# Antibody mutations against an Acidobacteriota CYTH domain-containing protein

The binder, an antibody Fv, covered a surface where hydrophobic side chains from two helices lay beside strands, loops and several basic residues. The target was a CYTH domain-containing protein from unclassified Acidobacteriota, possibly a single domain of it. All structures and binding effects came from computation, and nothing was tested in the lab.

Target sequence: MTTSLRAVISAEICAKLKALGYARSNRIRLYGEEYEVVSDPFGKDDGVAVEVTTAKERTPRTLKLPKMILRMVSQSRKAA

Starting design: VH: QVQLVQSGGGLVQPGGSLRVSCAASGFISNHHPMDWVRQAPGKGFEWVGRSLLVPNGYTTEYAASVRGRFTISRHTSEDLLYLELNTVKTEDTAVYFCARQAAESPEDDGDGDQFDIWGQGTMVTVSS VL: DIQMTQSPSSVSASVGDRVIITCRASQGIGKDLAWYQQKPGRAPRLLIYDASSLQSGVPSRFSGRGSGTEFTLTINSLQPEDFATYYCQQVALIRWTFGGGTKVEIK

Co-folded model of the target and the binder:
């Protein structure tokens, strides 16, 4: 399988991720590195991601967000 | 050497408050979800809550049994995790553990949600 | 929330025995299940993650199987250090839940 295409996530999930700070123009720290976010959050595989740049690399690349972050913003619940 | 070192705890009266602390040692905890789990004497485990660092601070989730009474907080620059127990009840008596979720790699890791590192446990006793 | 039911609640066994512990989820959780070992007065130790993956440093006599709603932990040749309580845990939904535990005791 070659390159995965970006998937659209719900506007609600996107807004929640942006409220946590995964928003265009924000600087974020993840896994010990600092990034500038240059896209809205989007779906990738079975998770969520943003496009980012760094001080050393201005070409955007995909950064997958921690799997738990998607779970926490989606807040899935089931009743018996 | 990777470990979680807990402190605090002790005896508290019903309706009272107390704080337990958890310090990460030997690793940078910024991208790990960190949870509290409790075990009543002679019983199994109950998940209490979670904190996850995010760009705008941290986000939390709680078990229904403690929501509105307990508060999880993190000192983002010191690798510290706190659990504040407020309005405590006798059923809150337990050993409280902090636990680290396994880290995910940004490139290819969708695995590793389980607790790979646990603190030593802190006893909280709620008694008149 | 997902309920996790373990059986048996206890088992008496001898060194060298094969012990099988069962965990059932109230709804499908795929392979999002972990197994822990706990000795008295100590924190739990991770044994198995993703239902069947062995954690580093855990002896190969421990194995896990299952998916969906039914899972097992097997200890193929019980050793003296294996007398402990074992717990399953679902990690499929954010409100994680544990099984009630299975105490493995010396016969």
């Amino acid at each position: 399988m070659t390159t995965s295409l970006r998937a659209v996530i719900s506007a609600e999930i996107c807004a929640k991720l942006k409220a946590l700070g995964y928003a265009r123009s924000n600087r974020i720290r993840l896994y010990g590195e600092e990034y500038e976010v240059v896209s809205d959050p989007f779906g990738k595989d079975d998770g969520v991601a943003v496009e980012v740049t760094t001080a050393k690399e201005r070409t955007p690349r995909t950064l997958k967000l921690p799997k738990m972050i998607l779970r926490m913003v989606s807040q899935s619940r089931k009743a018996a | 050497q990777v470990q979680l070192v807990q402190s605090g705890g002790g005896l508290v009266q019903p309706g009272g408050s107390l704080r337990v602390s958890c310090a990460a040692s030997g690793f940078i905890s910024n991208h790990h979800p960190m949870d509290w789990v409790r075990q009543a004497p002679g019983k199994g485990f109950e998940w209490v809550g979670r904190s996850l660092l995010v760009p705008n601070g941290y986000t939390t989730e709680y078990a229904a049994s403690v929501r509105g009474r307990f508060t999880i907080s993190r000192h983002t620059s010191e690798d510290l995790l706190y659990l504040e127990l407020n309005t405590v009840k006798t059923e809150d008596t337990a050993v409280y553990f902090c636990a680290r979720q396994a880290a995910e790699s940004p490139e290819d890791d969708g695995d590793g949600d389980q607790f790979d590192i646990w603190g030593q446990g802190t006893m909280v006793t709620v008694s008149s | 929330d997902i309920q996790m039911t373990q059986s048996p609640s206890s088992v008496s066994a001898s060194v060298g025995d094969r012990v099988i512990i069962t965990c059932r989820a109230s709804q499908g959780i795929g392979k999002d299940l972990a197994w822990y070992q706990q000795k008295p007065g100590r924190a739990p130790r991770l044994l198995i993650y993703d239902a069947s993956s062995l954690q580093s440093g855990v002896p190969s006599r421990f194995s896990g199987r299952g998916s969906g709603t039914e899972f097992t932990l097997t200890i193929n040749s019980l050793q003296p250090e294996d007398f402990a309580t074992y717990y399953c845990q679902q990690v499929a939904l954010i409100r994680w839940t544990f099984g009630g535990g299975t105490k493995v005791e010396i016969k």

Numbering runs sequentially along each chain rather than by an antibody scheme. Residues without a heavy-chain or light-chain label belong to the target.

## Trial 1

Heavy-chain P55T changed a CDR-H2 proline resting on Gly21, Tyr22 and Ile28. Heavy-chain T59F altered a contact with Met72, and light-chain D32M replaced Arg71's salt-bridge partner. The modelled interaction got much weaker. Although the phenylalanine reached Leu20 and Val73, the threonine kept only Ile28 and the salt bridge vanished, losses that probably outweighed the added packing.

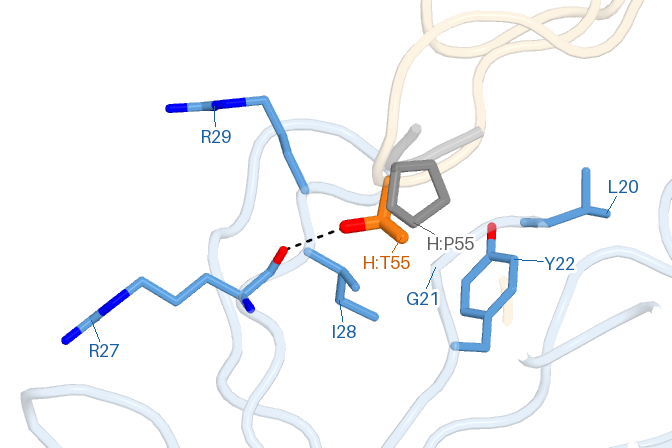
Heavy-chain P55T near Gly21, Tyr22 and Ile28, with the old side chain gray, the new one orange and target residues blue. These views use one predicted model apiece and draw its polar contacts as dashes; the text follows the consensus of the predictions, so the two can differ.

## Trial 2

Heavy-chain R50G and L52R replaced two CDR-H2 residues that lay against Met68 and Met72, the leucine also touching Ile69. The pair was predicted to destabilize the complex severely. No reliable binding arrangement emerged. Removing one side chain and adding charge at the other site plausibly spoiled the fit to this hydrophobic patch.

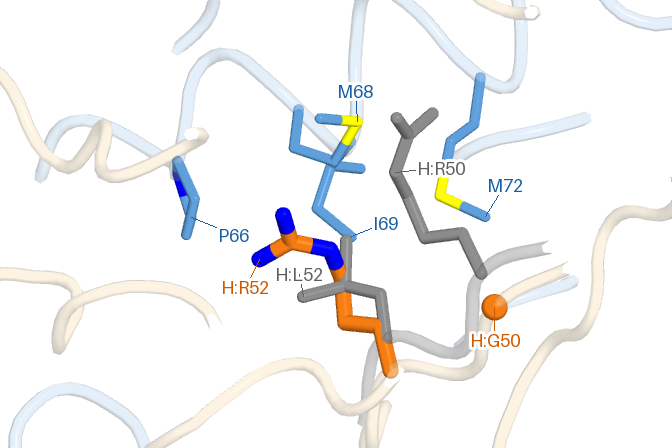
Heavy-chain R50G and L52R beside Met68, Ile69 and Met72.

## Trial 3

Heavy-chain H31D replaced a CDR-H1 histidine touching Tyr31, while light-chain V91T changed a residue whose backbone hydrogen-bonded to Arg71. These mutations were expected to enhance affinity, and the design became the current lead. The threonine preserved the backbone bond, and the aspartate formed a salt bridge with Arg29, a likely but unisolated contributor.

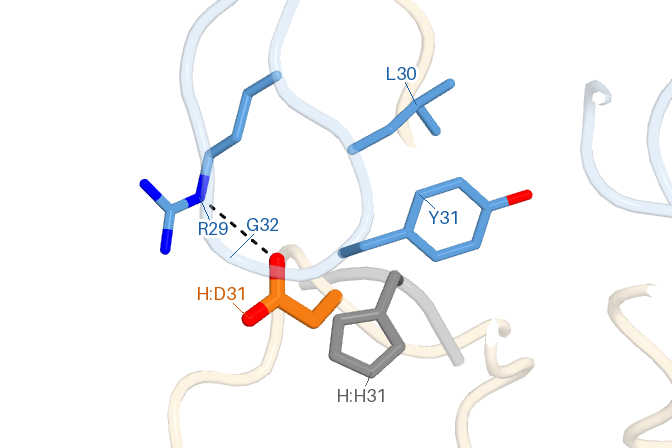
Heavy-chain H31D near Arg29 and Tyr31.

## Trial 4

Heavy-chain D113S removed CDR-H3 salt bridges to Lys67 and Arg71, and light-chain A92N changed a residue grazing Arg71 and Gln75. The modelled interaction got stronger, so both were carried forward. The serine hydrogen-bonded to Arg71, the asparagine stayed peripheral, and the backbone of heavy-chain Asp109 bonded to Lys67. With the Arg29 salt bridge also gone, the contacts did not readily explain the gain.

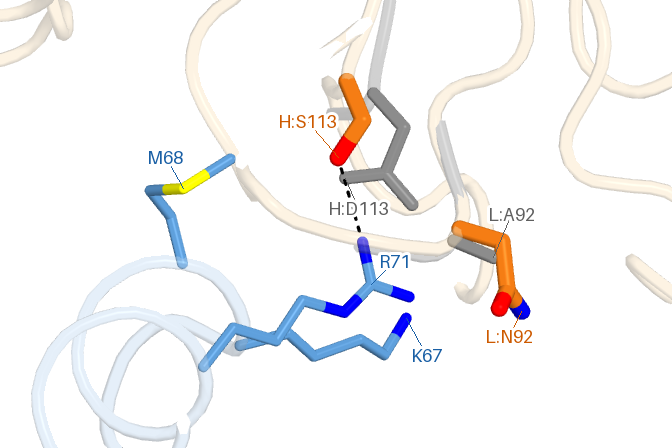
Heavy-chain D113S and light-chain A92N, with Lys67, Met68 and Arg71.

## Trial 5

Heavy-chain N56I replaced an asparagine that touched Leu20 and hydrogen-bonded to the Ala19 and Leu20 backbones. It came with heavy-chain A103L, at a site without steady contact, and P106E, at a proline against Tyr31. Predicted affinity was essentially unchanged, and the current lead stood. The isoleucine held Leu20, the leucine found no partner, and the glutamate paired with Arg61. Losing the Ala19 bond and some Met68 packing may have offset that pairing.

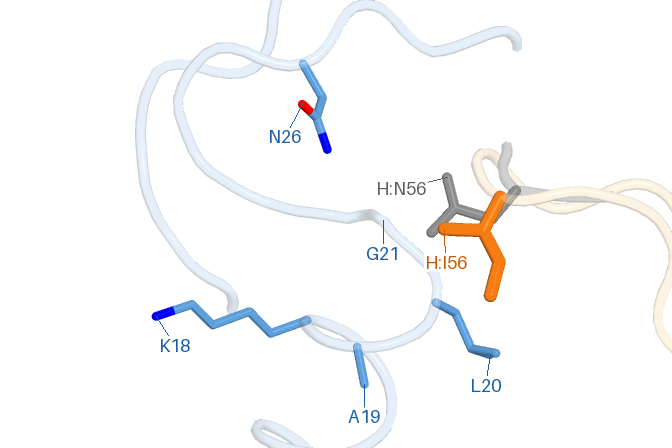
Heavy-chain N56I beside Ala19 and Leu20.

## Trial 6

Three CDR-H3 acids were replaced through heavy-chain E104R, D109L and D111L. The first had lain against Pro66 and Lys67 and bonded to the Lys67 and Met68 backbones, the second had bonded to Lys67, and the third had touched Lys67 and paired with Arg71. This was expected to hurt badly. The arginine made no steady contact, and the leucines merely leaned on Lys64 and Lys67. So large a loss of negative charge probably suited this basic surface poorly.

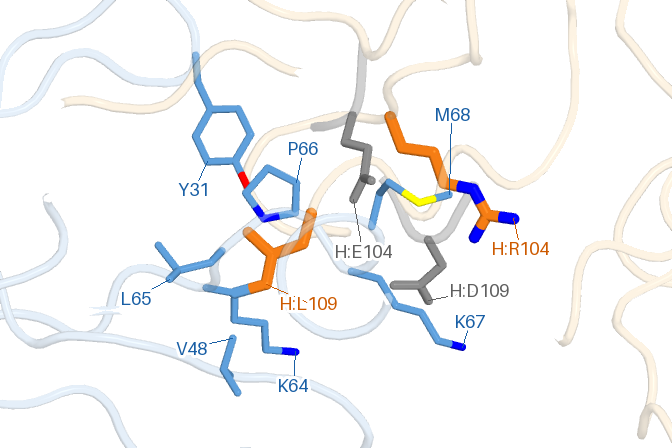
Heavy-chain E104R and D109L near Lys64, Pro66, Lys67 and Met68.

## Trial 7

Heavy-chain N56I and P106E returned, at the sites contacting Ala19, Leu20 and Tyr31. With them came heavy-chain D111S, replacing the aspartate that touched Lys67 and paired with Arg71. The trio was predicted to stabilize the complex and became the current lead. Salt bridges formed to Arg61 and again to Arg29, the isoleucine held Leu20, and the serine's backbone bonded to Lys67. Compared with trial 5, either adding the serine or omitting heavy-chain A103L could have made the difference.

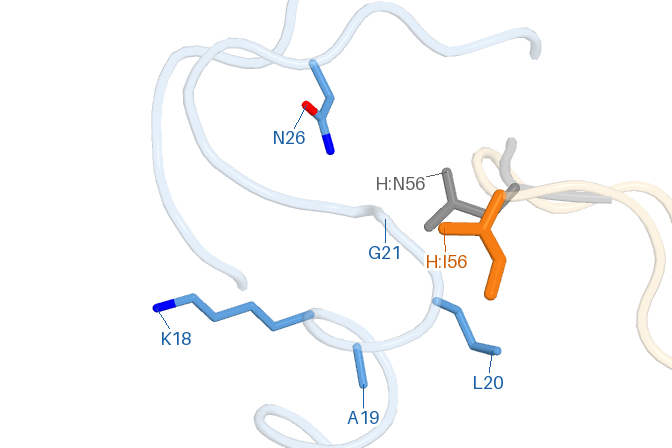
Heavy-chain N56I with Ala19, Leu20 and Gly21.

## Trial 8

Heavy-chain I56S, E106L and G110F changed, respectively, a contact with Leu20, the residue touching Tyr31 and pairing with Arg61, and a glycine skimming Lys67. The variant was expected to be a weaker binder. The serine added backbone-directed hydrogen bonds, but the phenylalanine gained little and the leucine kept only Tyr31. The lost salt bridge and thinner CDR-H2 packing were plausible causes.

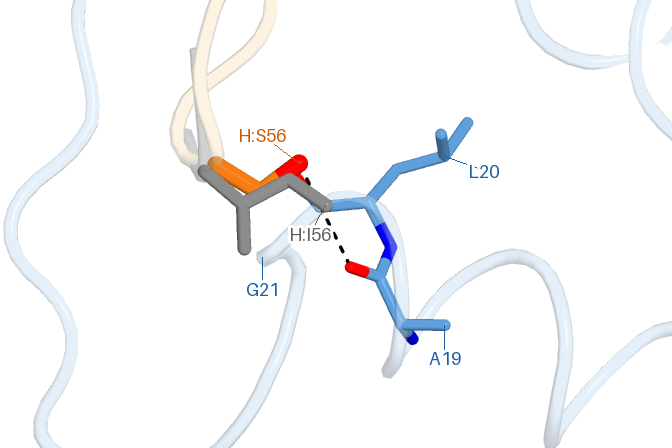
Heavy-chain I56S next to Ala19 and Leu20.

## Trial 9

Heavy-chain R50I altered a contact with Met68 and Met72, and heavy-chain E104T shortened the glutamate engaging Pro66, Lys67 and Met68. Together they were expected to reduce affinity. The isoleucine retained both methionines, whereas the threonine only brushed Tyr31. It was probably too short to reach the backbone that the glutamate had bonded to.

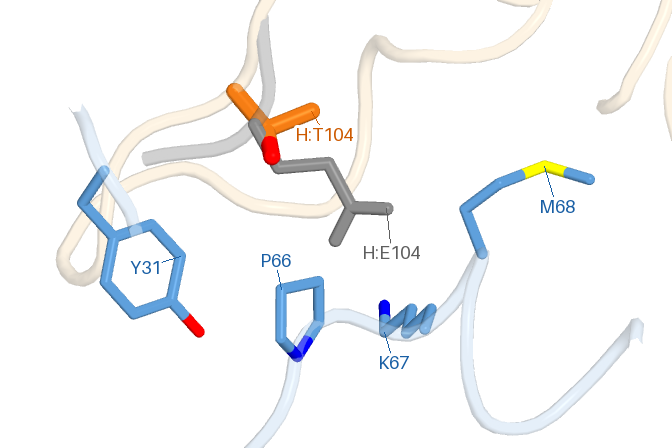
Heavy-chain E104T near Tyr31, Pro66, Lys67 and Met68.

## Trial 10

Heavy-chain P33M replaced a proline scarcely touching Met68, and heavy-chain I56K replaced the isoleucine on Leu20. The modelled interaction weakened sharply. The methionine packed against Met68, and the lysine kept Leu20 and added Gly21, yet contacts elsewhere with Tyr22, Met72 and the Lys67 backbone disappeared. Losing the proline's rigidity or adding positive charge may have unsettled neighbouring loops.

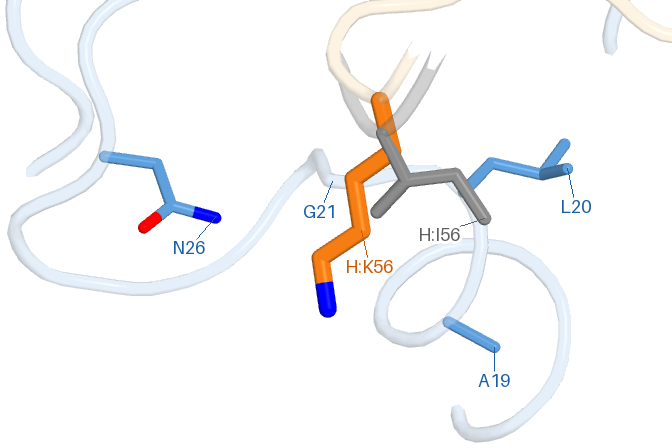
Heavy-chain I56K beside Leu20 and Gly21.

## Trial 11

Heavy-chain P55T again replaced the proline, now covering Leu20, Gly21, Tyr22 and Ile28. Light-chain I94Y changed a CDR-L3 residue that lay against Arg71, Met72 and Gln75. A far weaker binder was predicted. The threonine bonded to the Leu20 backbone but packed only against Ile28, and the tyrosine kept only Gln75. Both original side chains apparently fitted their sites more closely.

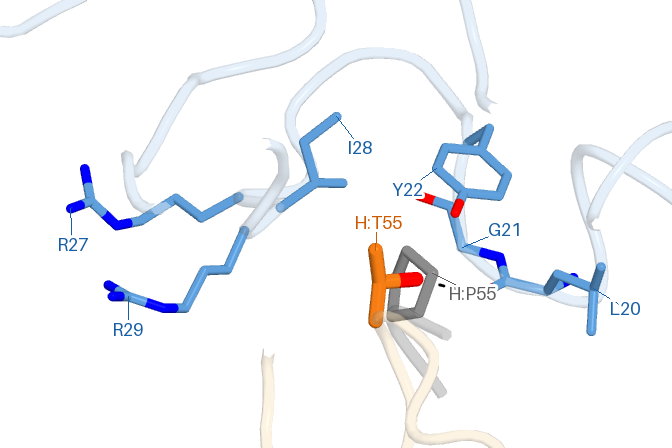
Heavy-chain P55T among Leu20, Gly21, Tyr22 and Ile28.

## Trial 12

Heavy-chain S105K, S111R and S113A replaced three CDR-H3 serines. The first grazed Tyr31, the second bonded to Lys67 through its backbone, and the third now only skirted Lys67, Met68 and Arg71. The modelled interaction stayed about level, so the current lead was retained. None of the replacements made substantial contact, and two backbone bonds to Lys67 were lost, suggesting that these positions contributed little.

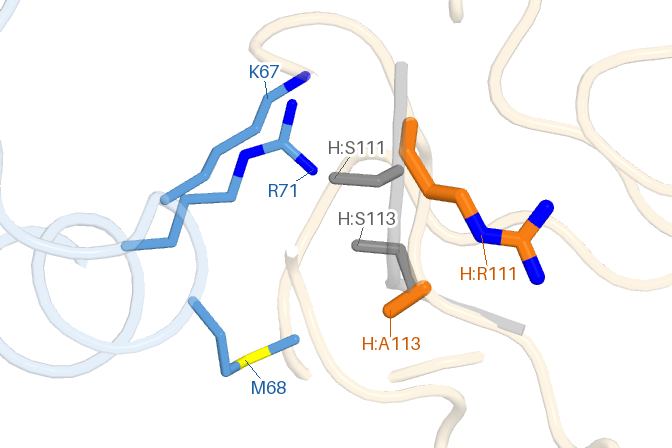
Heavy-chain S111R and S113A near Lys67, Met68 and Arg71.

## Trial 13

Heavy-chain D31T removed Arg29's salt-bridge partner, and heavy-chain S105D changed the serine grazing Tyr31. The pair was expected to hurt. The threonine had no steady contact and the new aspartate stayed marginal, suggesting that negative charge helped only where it met a partner.

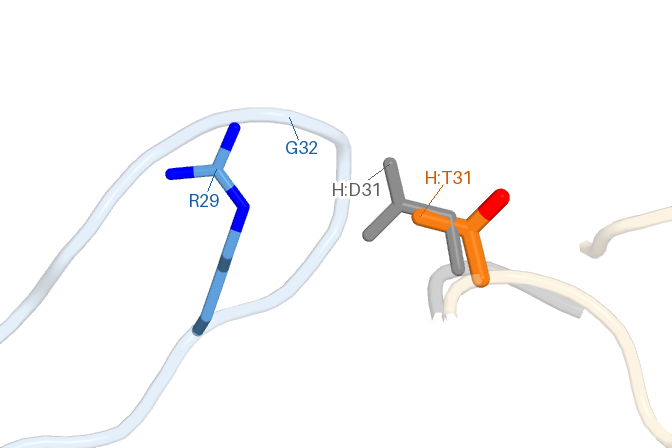
Heavy-chain D31T beside Arg29 and Gly32.

## Trial 14

Heavy-chain I56P changed the residue that packed against Leu20 and shared a backbone hydrogen bond with it. Heavy-chain T59S changed one lightly touching Met72. Predicted affinity fell. The serine met Met72, but the proline nearly left Leu20. Proline lacks a backbone NH and restricts loop shape, either of which could have broken that bond.

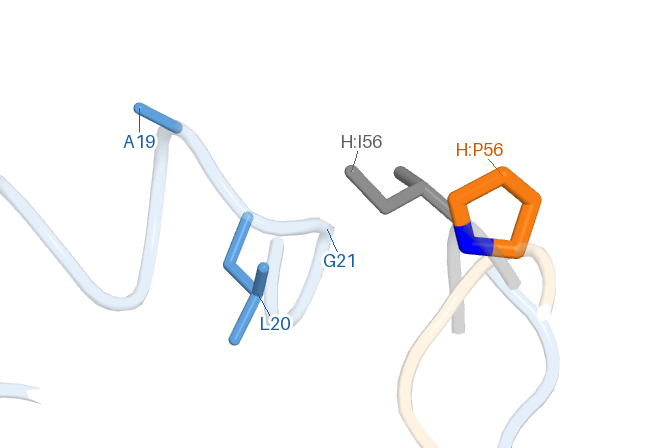
Heavy-chain I56P near Ala19, Leu20 and Gly21.

## Trial 15

Heavy-chain E104R again replaced the glutamate engaging Pro66, Lys67 and Met68, this time with heavy-chain S105Y at the edge of Tyr31. The combination was predicted to destabilize the complex. The binder shifted, the tyrosine settled on Leu30, Pro66 and Met68, and the arginine found no steady partner. The new packing apparently could not replace the glutamate's bonds and the lost Arg29 salt bridge.

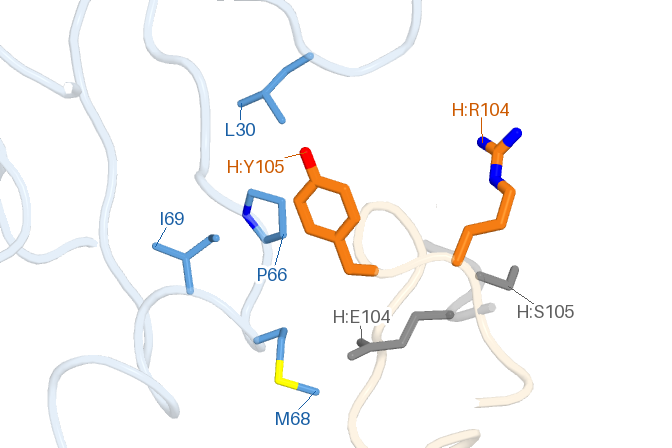
Heavy-chain E104R and S105Y near Leu30, Pro66 and Met68, with the old binder laid onto the new pose.

## Trial 16

Heavy-chain D31N and D109Y removed the acids paired with Arg29 and Lys64, while heavy-chain G110S changed the glycine skimming Lys67. These mutations were expected to reduce affinity. The tyrosine spread from Lys64 to Lys67 and the serine's backbone bonded to Lys67, but the asparagine made no steady contact. The added contacts probably did not make up for the missing salt bridges.

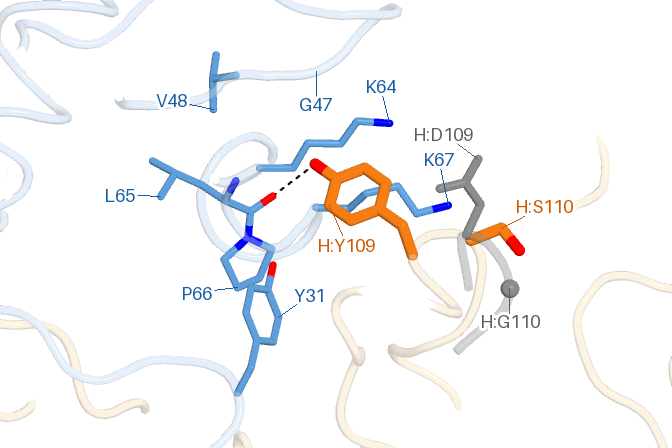
Heavy-chain D109Y and G110S along Lys64, Leu65, Pro66 and Lys67.

## What the predictions favor

The best design came from trial 7 and was expected to be a much stronger binder than the start, with a confidently modelled interface. It carried heavy-chain H31D, N56I, P106E, D111S and D113S, plus light-chain V91T and A92N.

Final design: VH: QVQLVQSGGGLVQPGGSLRVSCAASGFISNDHPMDWVRQAPGKGFEWVGRSLLVPIGYTTEYAASVRGRFTISRHTSEDLLYLELNTVKTEDTAVYFCARQAAESEEDDGSGSQFDIWGQGTMVTVSS VL: DIQMTQSPSSVSASVGDRVIITCRASQGIGKDLAWYQQKPGRAPRLLIYDASSLQSGVPSRFSGRGSGTEFTLTINSLQPEDFATYYCQQTNLIRWTFGGGTKVEIK

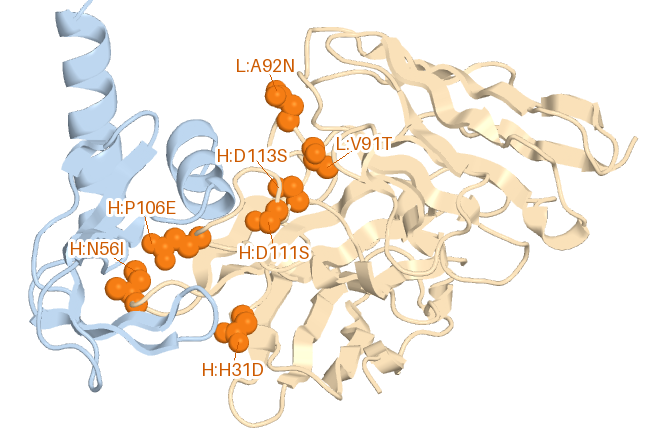
The whole final complex, with the target pale blue, the binder pale orange and side chains that differ from the start as orange spheres.

Mutations were always tested in groups, so preferences at single positions are inferences. The predictions favored close, largely hydrophobic packing on the Met68–Met72 helix by heavy-chain Arg50 and Leu52 and light-chain Ile94 and Trp96. Around Leu20 and Tyr22, they favored heavy-chain Val54 and Pro55, with heavy-chain Ile56 keeping its backbone bond.

Acids were favored where they had specific partners: heavy-chain Asp31 with Arg29, heavy-chain Glu106 with Arg61, heavy-chain Asp109 with Lys64, and light-chain Asp32 with Arg71. Heavy-chain Glu104 suited the Lys67–Met68 backbone, and every variant replacing it fared worse. Heavy-chain positions 111 and 113 did not need to be acidic.

The predictions argued against removing the favored acids, or placing threonine at heavy-chain position 55, lysine or proline at heavy-chain position 56, or arginine at heavy-chain position 52. They also discouraged trading established contacts for bulky aromatic side chains.